# Side-chain choices in a minibinder against HxsD

The target was the His-Xaa-Ser system protein HxsD from Verrucomicrobiota, or possibly one domain of it. Its site was mostly helical, mixing hydrophobic and charged side chains beside a short strand.

Target sequence: MLSKFSIDYIVQPQHNVRVFTHYTDDPVEVEDFLMHLLVSRTRIVAIRHDSVALTGHQFDKLLKNAAERIASTLLRESLSLDAELVKLRFGFAA

Starting 65-residue binder, two helices joined by a loop: MIEELKELRRRLVERIIELDEIEQVVEEQISSGIDAEEIKEIFEKPINILEKIIEFIDELIEENQ

Predicted complex (target, then binder):
Amino acid sequence: MLSKFSIDYIVQPQHNVRVFTHYTDDPVEVEDFLMHLLVSRTRIVAIRHDSVALTGHQFDKLLKNAAERIASTLLRESLSLDAELVKLRFGFAA
Amino acid sequence: MIEELKELRRRLVERIIELDEIEQVVEEQISSGIDAEEIKEIFEKPINILEKIIEFIDELIEENQ
């Protein structure tokens, strides 16, 4: 089965030039995977839709959306630290 | 307890550093200078909120010792 989207990326670009490719048919998964890559400080080489590279505008739009979700997620996780501390204190006492 | 507040403070500082690093990673890959400015604004708000929380924690630590 041919995938609608492909994402080329380099893990640890300071030490590695090997390009990996992630394939998906779901545009929501494209943004989710980009979030994962950015949190891991991964370099994104190319994103393709039907084998055609996204325009700079389309690419920037996806990055902005991913960035907004990352910032919101990290803030929300930080605000729930009290709940995590409660789980550590009471959840592990048994 | 003071030690729990210090640990929470440390984790919040680490989260700010993480946000800053991810902001830089995103900015380096954005094609447009206008869009790069929007990235800075996206990360500024959560960083400011976390900094205010750290200030509050520091006040609590000071009040208890």

None of these binders was made or assayed, so all structures and binding effects are predictions. Each variant was built on the best design so far, called the parent. Mutations always refer to the binder.

## The first helix and the target strand

Ile22Tyr, Val26Leu, Ile30Ser and Leu50Gln presumably made the binder far inferior to the parent. No reliable bound structure emerged. All four original side chains had touched hydrophobic target residues, so added bulk or polarity may have spoiled the fit.

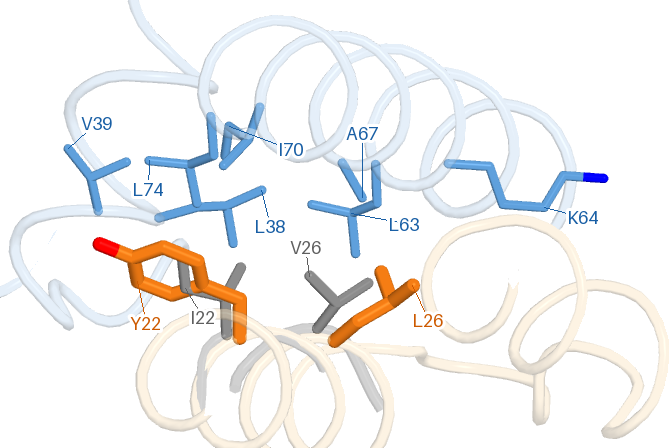
Ile22Tyr and Val26Leu, with old side chains gray, new ones orange and target residues, including Leu38, Val39 and Ile70, blue. These views use one predicted model apiece and draw its polar contacts as dashes; the discussion ignores those that don't recur across predictions.

Ile22Lys with Ile42Phe yielded a binder predicted to grip far less firmly. Lys22 lost the contact with target Ile70 and put a charge beside hydrophobic Val39 and Leu74, a likely penalty. Phe42 added target Lys64, while binder Arg15 lost its salt bridge to target Glu77.

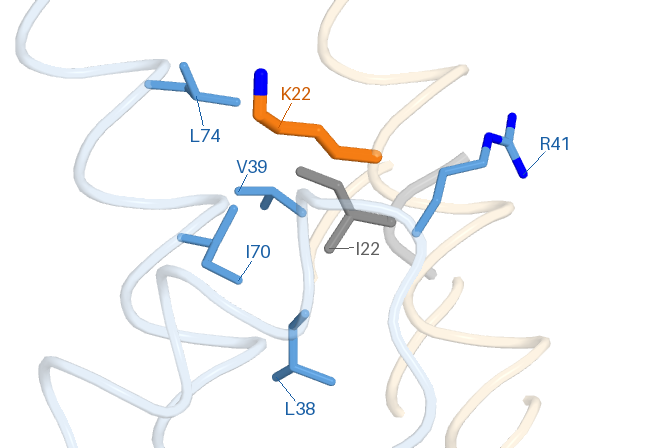
Ile22Lys beside target Val39, Ile70 and Leu74.

With Val25Thr and Gln29Asn in place, predicted binding rose, and both were carried forward. Gln29 had hydrogen-bonded to the backbone of target Ile44. The shorter Asn29 bonded to the target backbone at both Thr42 and Ile44 and rested against Ile44 and Leu63, suggesting a better match to the strand. Thr25 shifted from target Arg41 to Leu38, and binder Glu21 lost its salt bridge to that arginine. Neither mutation was tried alone.

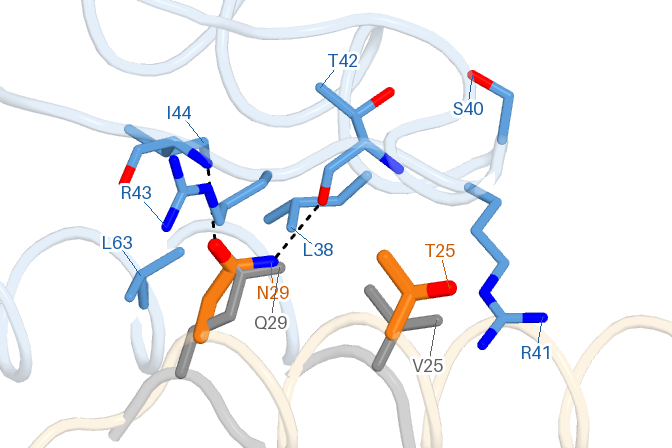
Gln29Asn and Val25Thr with target Leu38, Thr42 and Ile44.

## Both helices along the target's helical face

Leu19Tyr with Ile53Glu was predicted to be inferior to the new parent. Tyr19 kept the contact with target Leu74 and added hydrogen bonds to the target backbone at Ala71 and Leu75. However, Glu53 approached the like-charged target Asp82, and binder Ile30 lost its packing, so the new bonds may have come at the expense of fit elsewhere.

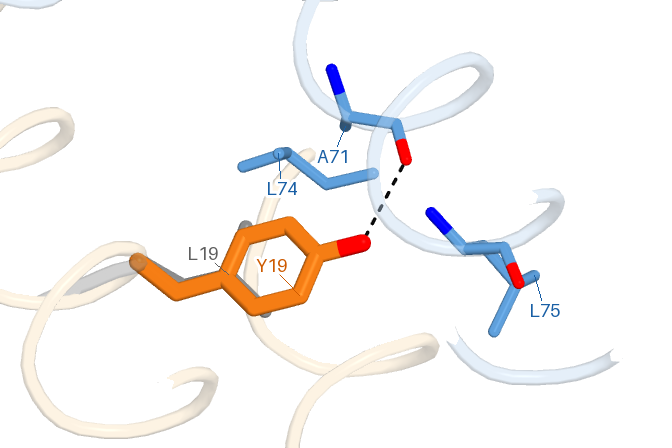
Leu19Tyr near target Ala71, Leu74 and Leu75.

Arg15His, Asp35Thr, Ile42Tyr and Pro46Val gave a binder expected to grip about as firmly, and the parent stayed. Salt bridges to target Glu77 and Lys64 disappeared, but His15 retained a hydrogen bond to target Ser78, Tyr42 gained one to target Ser72, and Val46 still met target Leu75. Gains and losses perhaps cancelled.

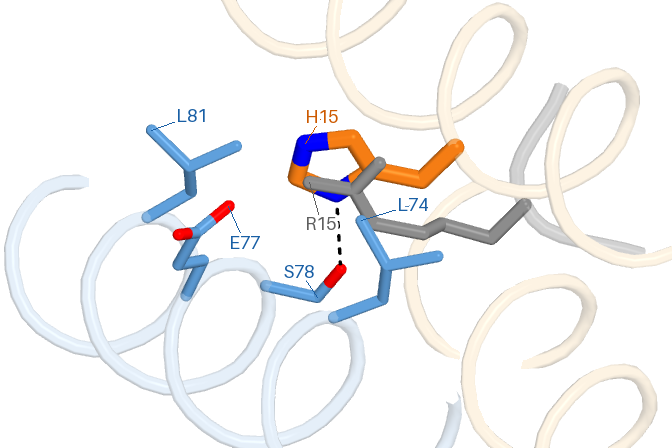
Arg15His facing target Leu74, Glu77 and Ser78.

With Ile30Val and Glu38Asp, modelled binding stayed level, and the pair was not adopted. Val30 let go of target Asp60 but held Leu63, while Asp38 preserved the salt bridge to target Lys64. Both shorter side chains apparently kept the chemistry that mattered.

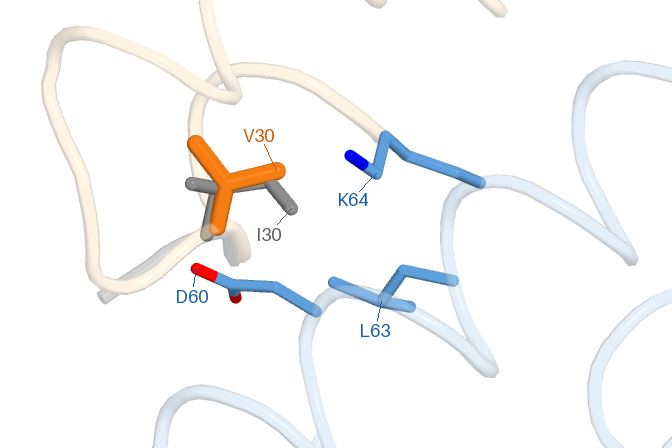
Ile30Val next to target Asp60 and Leu63.

Glu18Ile, Val26Leu, Ile42Leu and Ile53Trp presumably left the binder far inferior. Leu26 traded target Leu38 and Ala67 for Leu63, and Leu42 also lost target Ala67. Ile18 stayed on target Leu74, and Trp53 settled against target Leu79. Losing the compact, beta-branched shapes at 26 and 42 may have hurt, even though both positions remained hydrophobic.

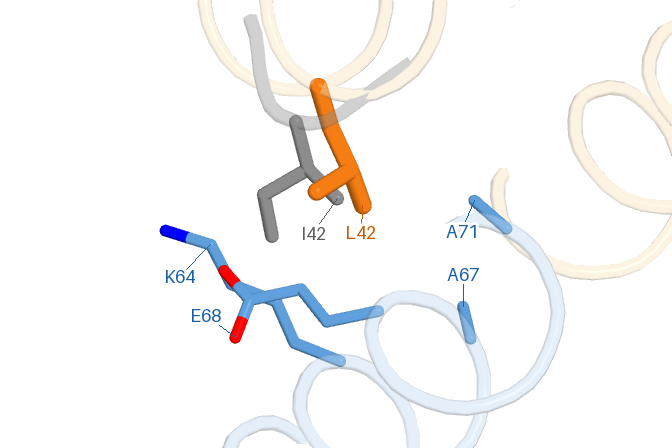
Ile42Leu against target Lys64, Ala67 and Glu68.

## The loop and its flanking helices

Ser32Tyr, Glu38Asp, Ile39Val and Ile53Glu yielded a binder predicted to grip more firmly, which became the parent. Tyr32 kept its backbone hydrogen bond to target Asp60 and reached target Gly56 and His57, while binder Ser31 also met that glycine. Glycine leaves room for a ring to lie close, a plausible but unisolated source of the gain. Asp38 still paired with target Lys64, which Val39 only grazed, and Glu53 touched target Asp82 despite their like charges.

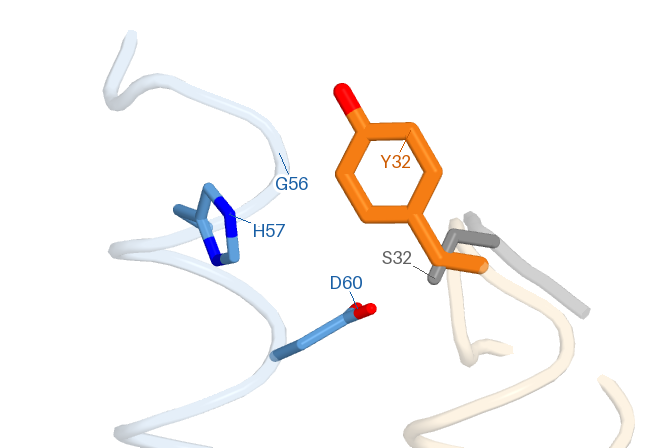
Ser32Tyr with target Gly56, His57 and Asp60.

With Arg11Lys and Glu18Gln in place, computed binding held level, leaving the parent unchanged. Lys11 lay against target Leu81 as the arginine had, and Gln18 made fuller contact with target Leu74 to no evident benefit.

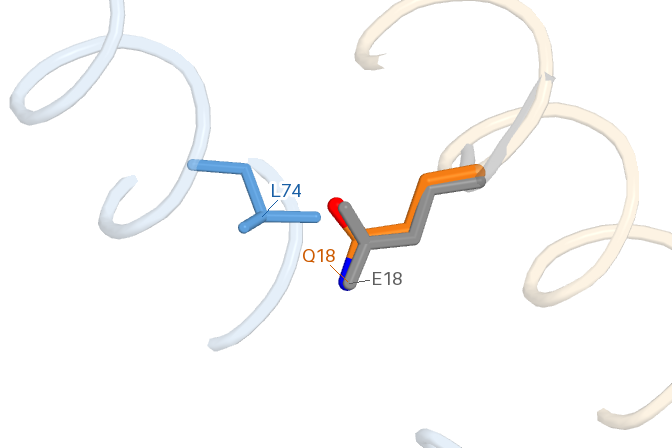
Glu18Gln beside target Leu74.

Arg11Lys with Leu19Tyr was predicted to be far inferior. Lys11 came away from target Leu81, and although Tyr19 still touched target Leu74, binder Arg15 no longer packed there. Lys11 had just been tolerated, whereas both Tyr19 variants fell behind, so the bulky ring was the likelier cause.

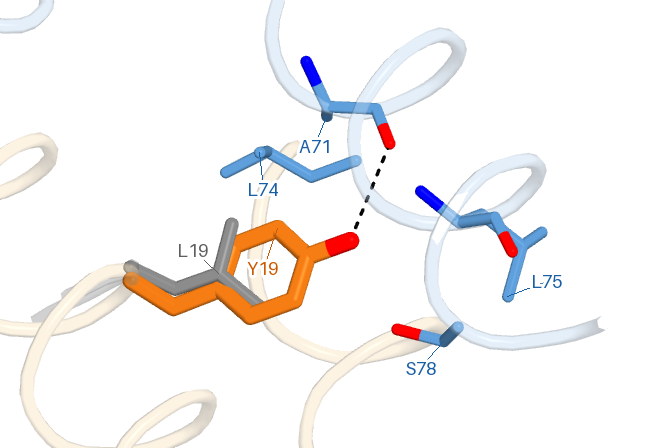
Leu19Tyr among target Ala71, Leu74, Leu75 and Ser78.

## Polar contacts around the turn

Glu4Ile and Asn29Ser produced a binder expected to grip far less firmly. Ser29 kept the hydrogen bond to the backbone of target Ile44 but lost the one to Thr42, probably because a small hydroxyl cannot span what an amide can. Ile4 made a new contact with target Arg89 while binder Leu8 left target Leu81, so that end may have contributed too.

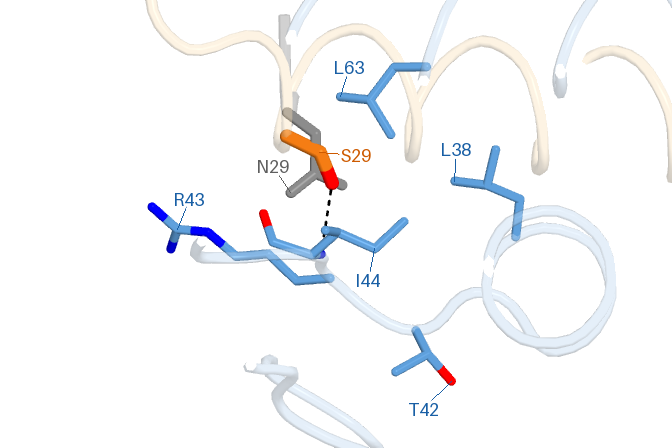
Asn29Ser alongside target Thr42, Arg43 and Ile44.

With Glu18Gln and Asp35Ala, predicted binding fell. Asp35 had formed a salt bridge with target Lys64, whereas Ala35 made no lasting contact, and binder Ser31 lost a hydrogen bond to target Asp60. Gln18, again touching target Leu74, had been tolerated before, which pointed to the alanine. The earlier Thr35 variant had kept its packing and stayed level without the bridge, so contact may have mattered more than charge.

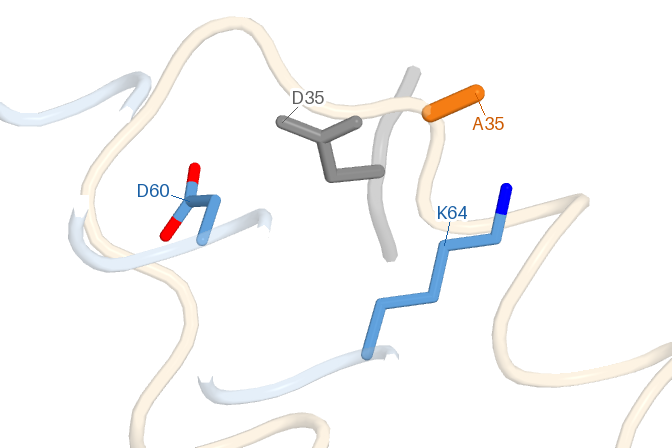
Asp35Ala opposite target Asp60 and Lys64.

## The hydrophobic centre

Arg11Pro, Ile22Leu, Glu28Arg and Ile42Met presumably made a far poorer binder than the parent. Arg28 gave up a salt bridge to target Arg41, Leu22 moved from target Val39 to Leu38, and Met42 kept the same partners. Pro11 still touched target Leu81, but proline tends to disrupt a helix, leaving several possible causes.

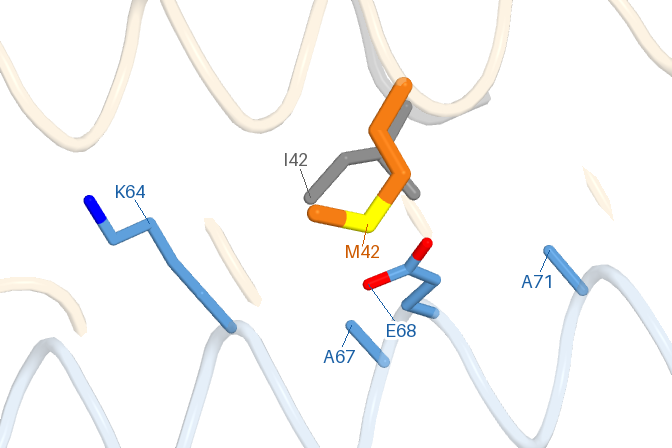
Ile42Met with target Lys64, Ala67 and Glu68.

Arg11Lys, Ile22Glu, Pro46Leu and Ile49Met yielded a far weaker predicted grip. The complex could not be modelled reliably, so there were no new contacts to interpret. Placing a carboxylate where Ile22 had met target Val39 and Ile70 was probably costly, though the replacements at 46 and 49 could also have disturbed packing against target Leu75.

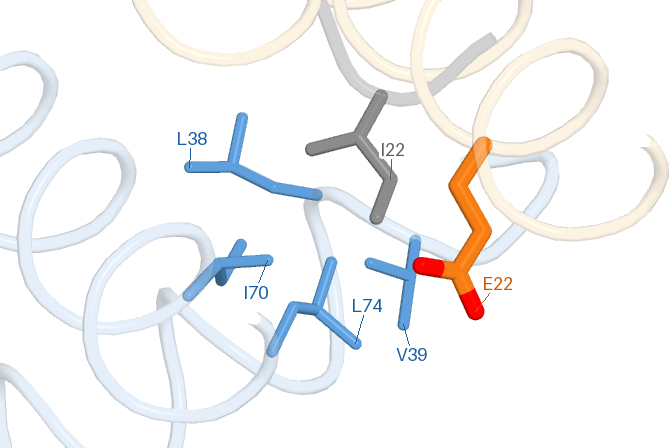
Ile22Glu near target Val39 and Ile70.

## The edges of the site

With Glu4Lys, Arg15Glu, Asn29Met and Leu50Lys in place, modelled binding fell. Glu15 faced target Glu77 with a like charge in place of a salt bridge, and Met29 lay against the strand without hydrogen-bonding to it. Lys4 paired with target Glu84, and Lys50 bonded to target Ser78 and the Leu74 backbone, but these gains apparently did not compensate.

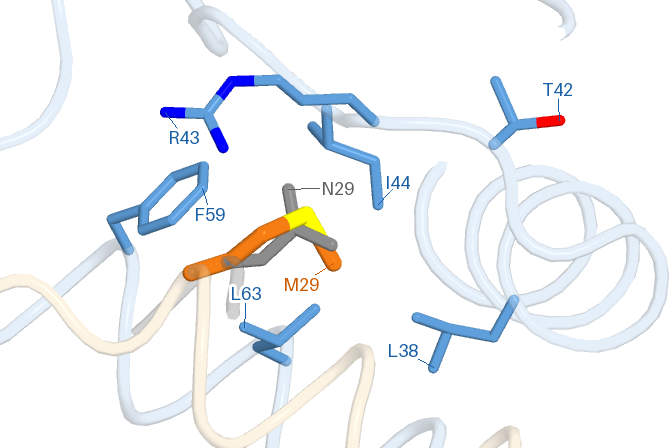
Asn29Met beside target Arg43, Ile44 and Leu63.

Glu3Lys, Val26Thr, Tyr32Ser and Val39Ala were predicted to leave the binder inferior to the parent. Ser32 added a hydrogen bond to target Asp60 but lost Gly56 and His57, and the more polar Thr26 only skimmed target Leu38 and Ala67. Lys3 and Ala39, like their predecessors, made little or no contact. Lost packing at 26 or 32 seemed the likeliest explanation.

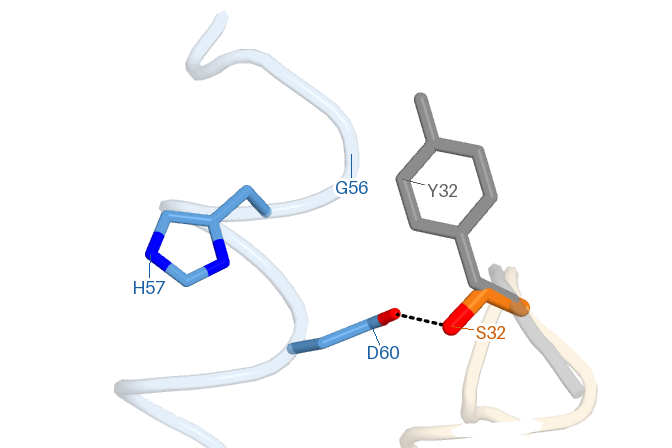
Tyr32Ser next to target Gly56, His57 and Asp60.

## The whole interface

The best design carried Val25Thr, Gln29Asn, Ser32Tyr, Glu38Asp, Ile39Val and Ile53Glu. It had a confidently modelled interface and was predicted to bind far better than the start.

Final sequence: MIEELKELRRRLVERIIELDEIEQTVEENISYGIDAEDVKEIFEKPINILEKEIEFIDELIEENQ

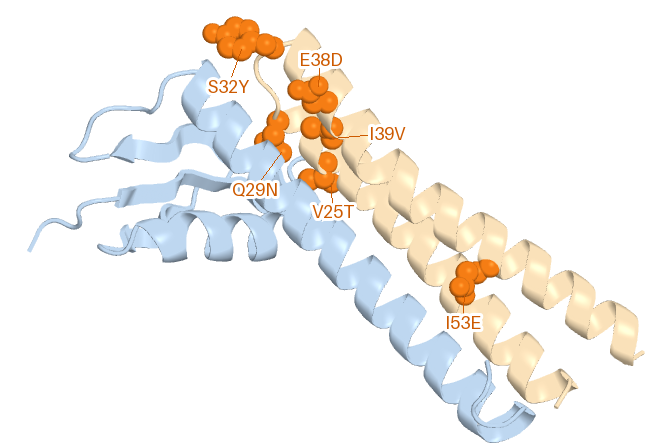
The final complex, with the target pale blue, the binder pale orange and side chains that differ from the start as orange spheres.

The predictions favored compact hydrophobic side chains at the centre: binder Leu19 on target Leu74, Ile22 on target Val39 and Ile70, and Val26 on target Leu38 and Ala67. On the binder's second helix, Ile42, Phe43, Pro46, Ile49 and Leu50 covered the target face from Lys64 to Leu75.

Around that centre, they favored a short amide at binder position 29 for the target strand's backbone, an aromatic ring at 32 for target Gly56 and His57, and a hydrogen-bonding side chain at 15 for target Ser78. Acids at binder 28, 35 and 38 matched target Arg41 and Lys64.

Because mutations came in groups, the things to avoid remained inferences. The predictions went against charge at binder position 22, extra bulk at 19, 22 or 26, an acid at 15, alanine at 35, proline within the first helix, and loss of the amide at 29.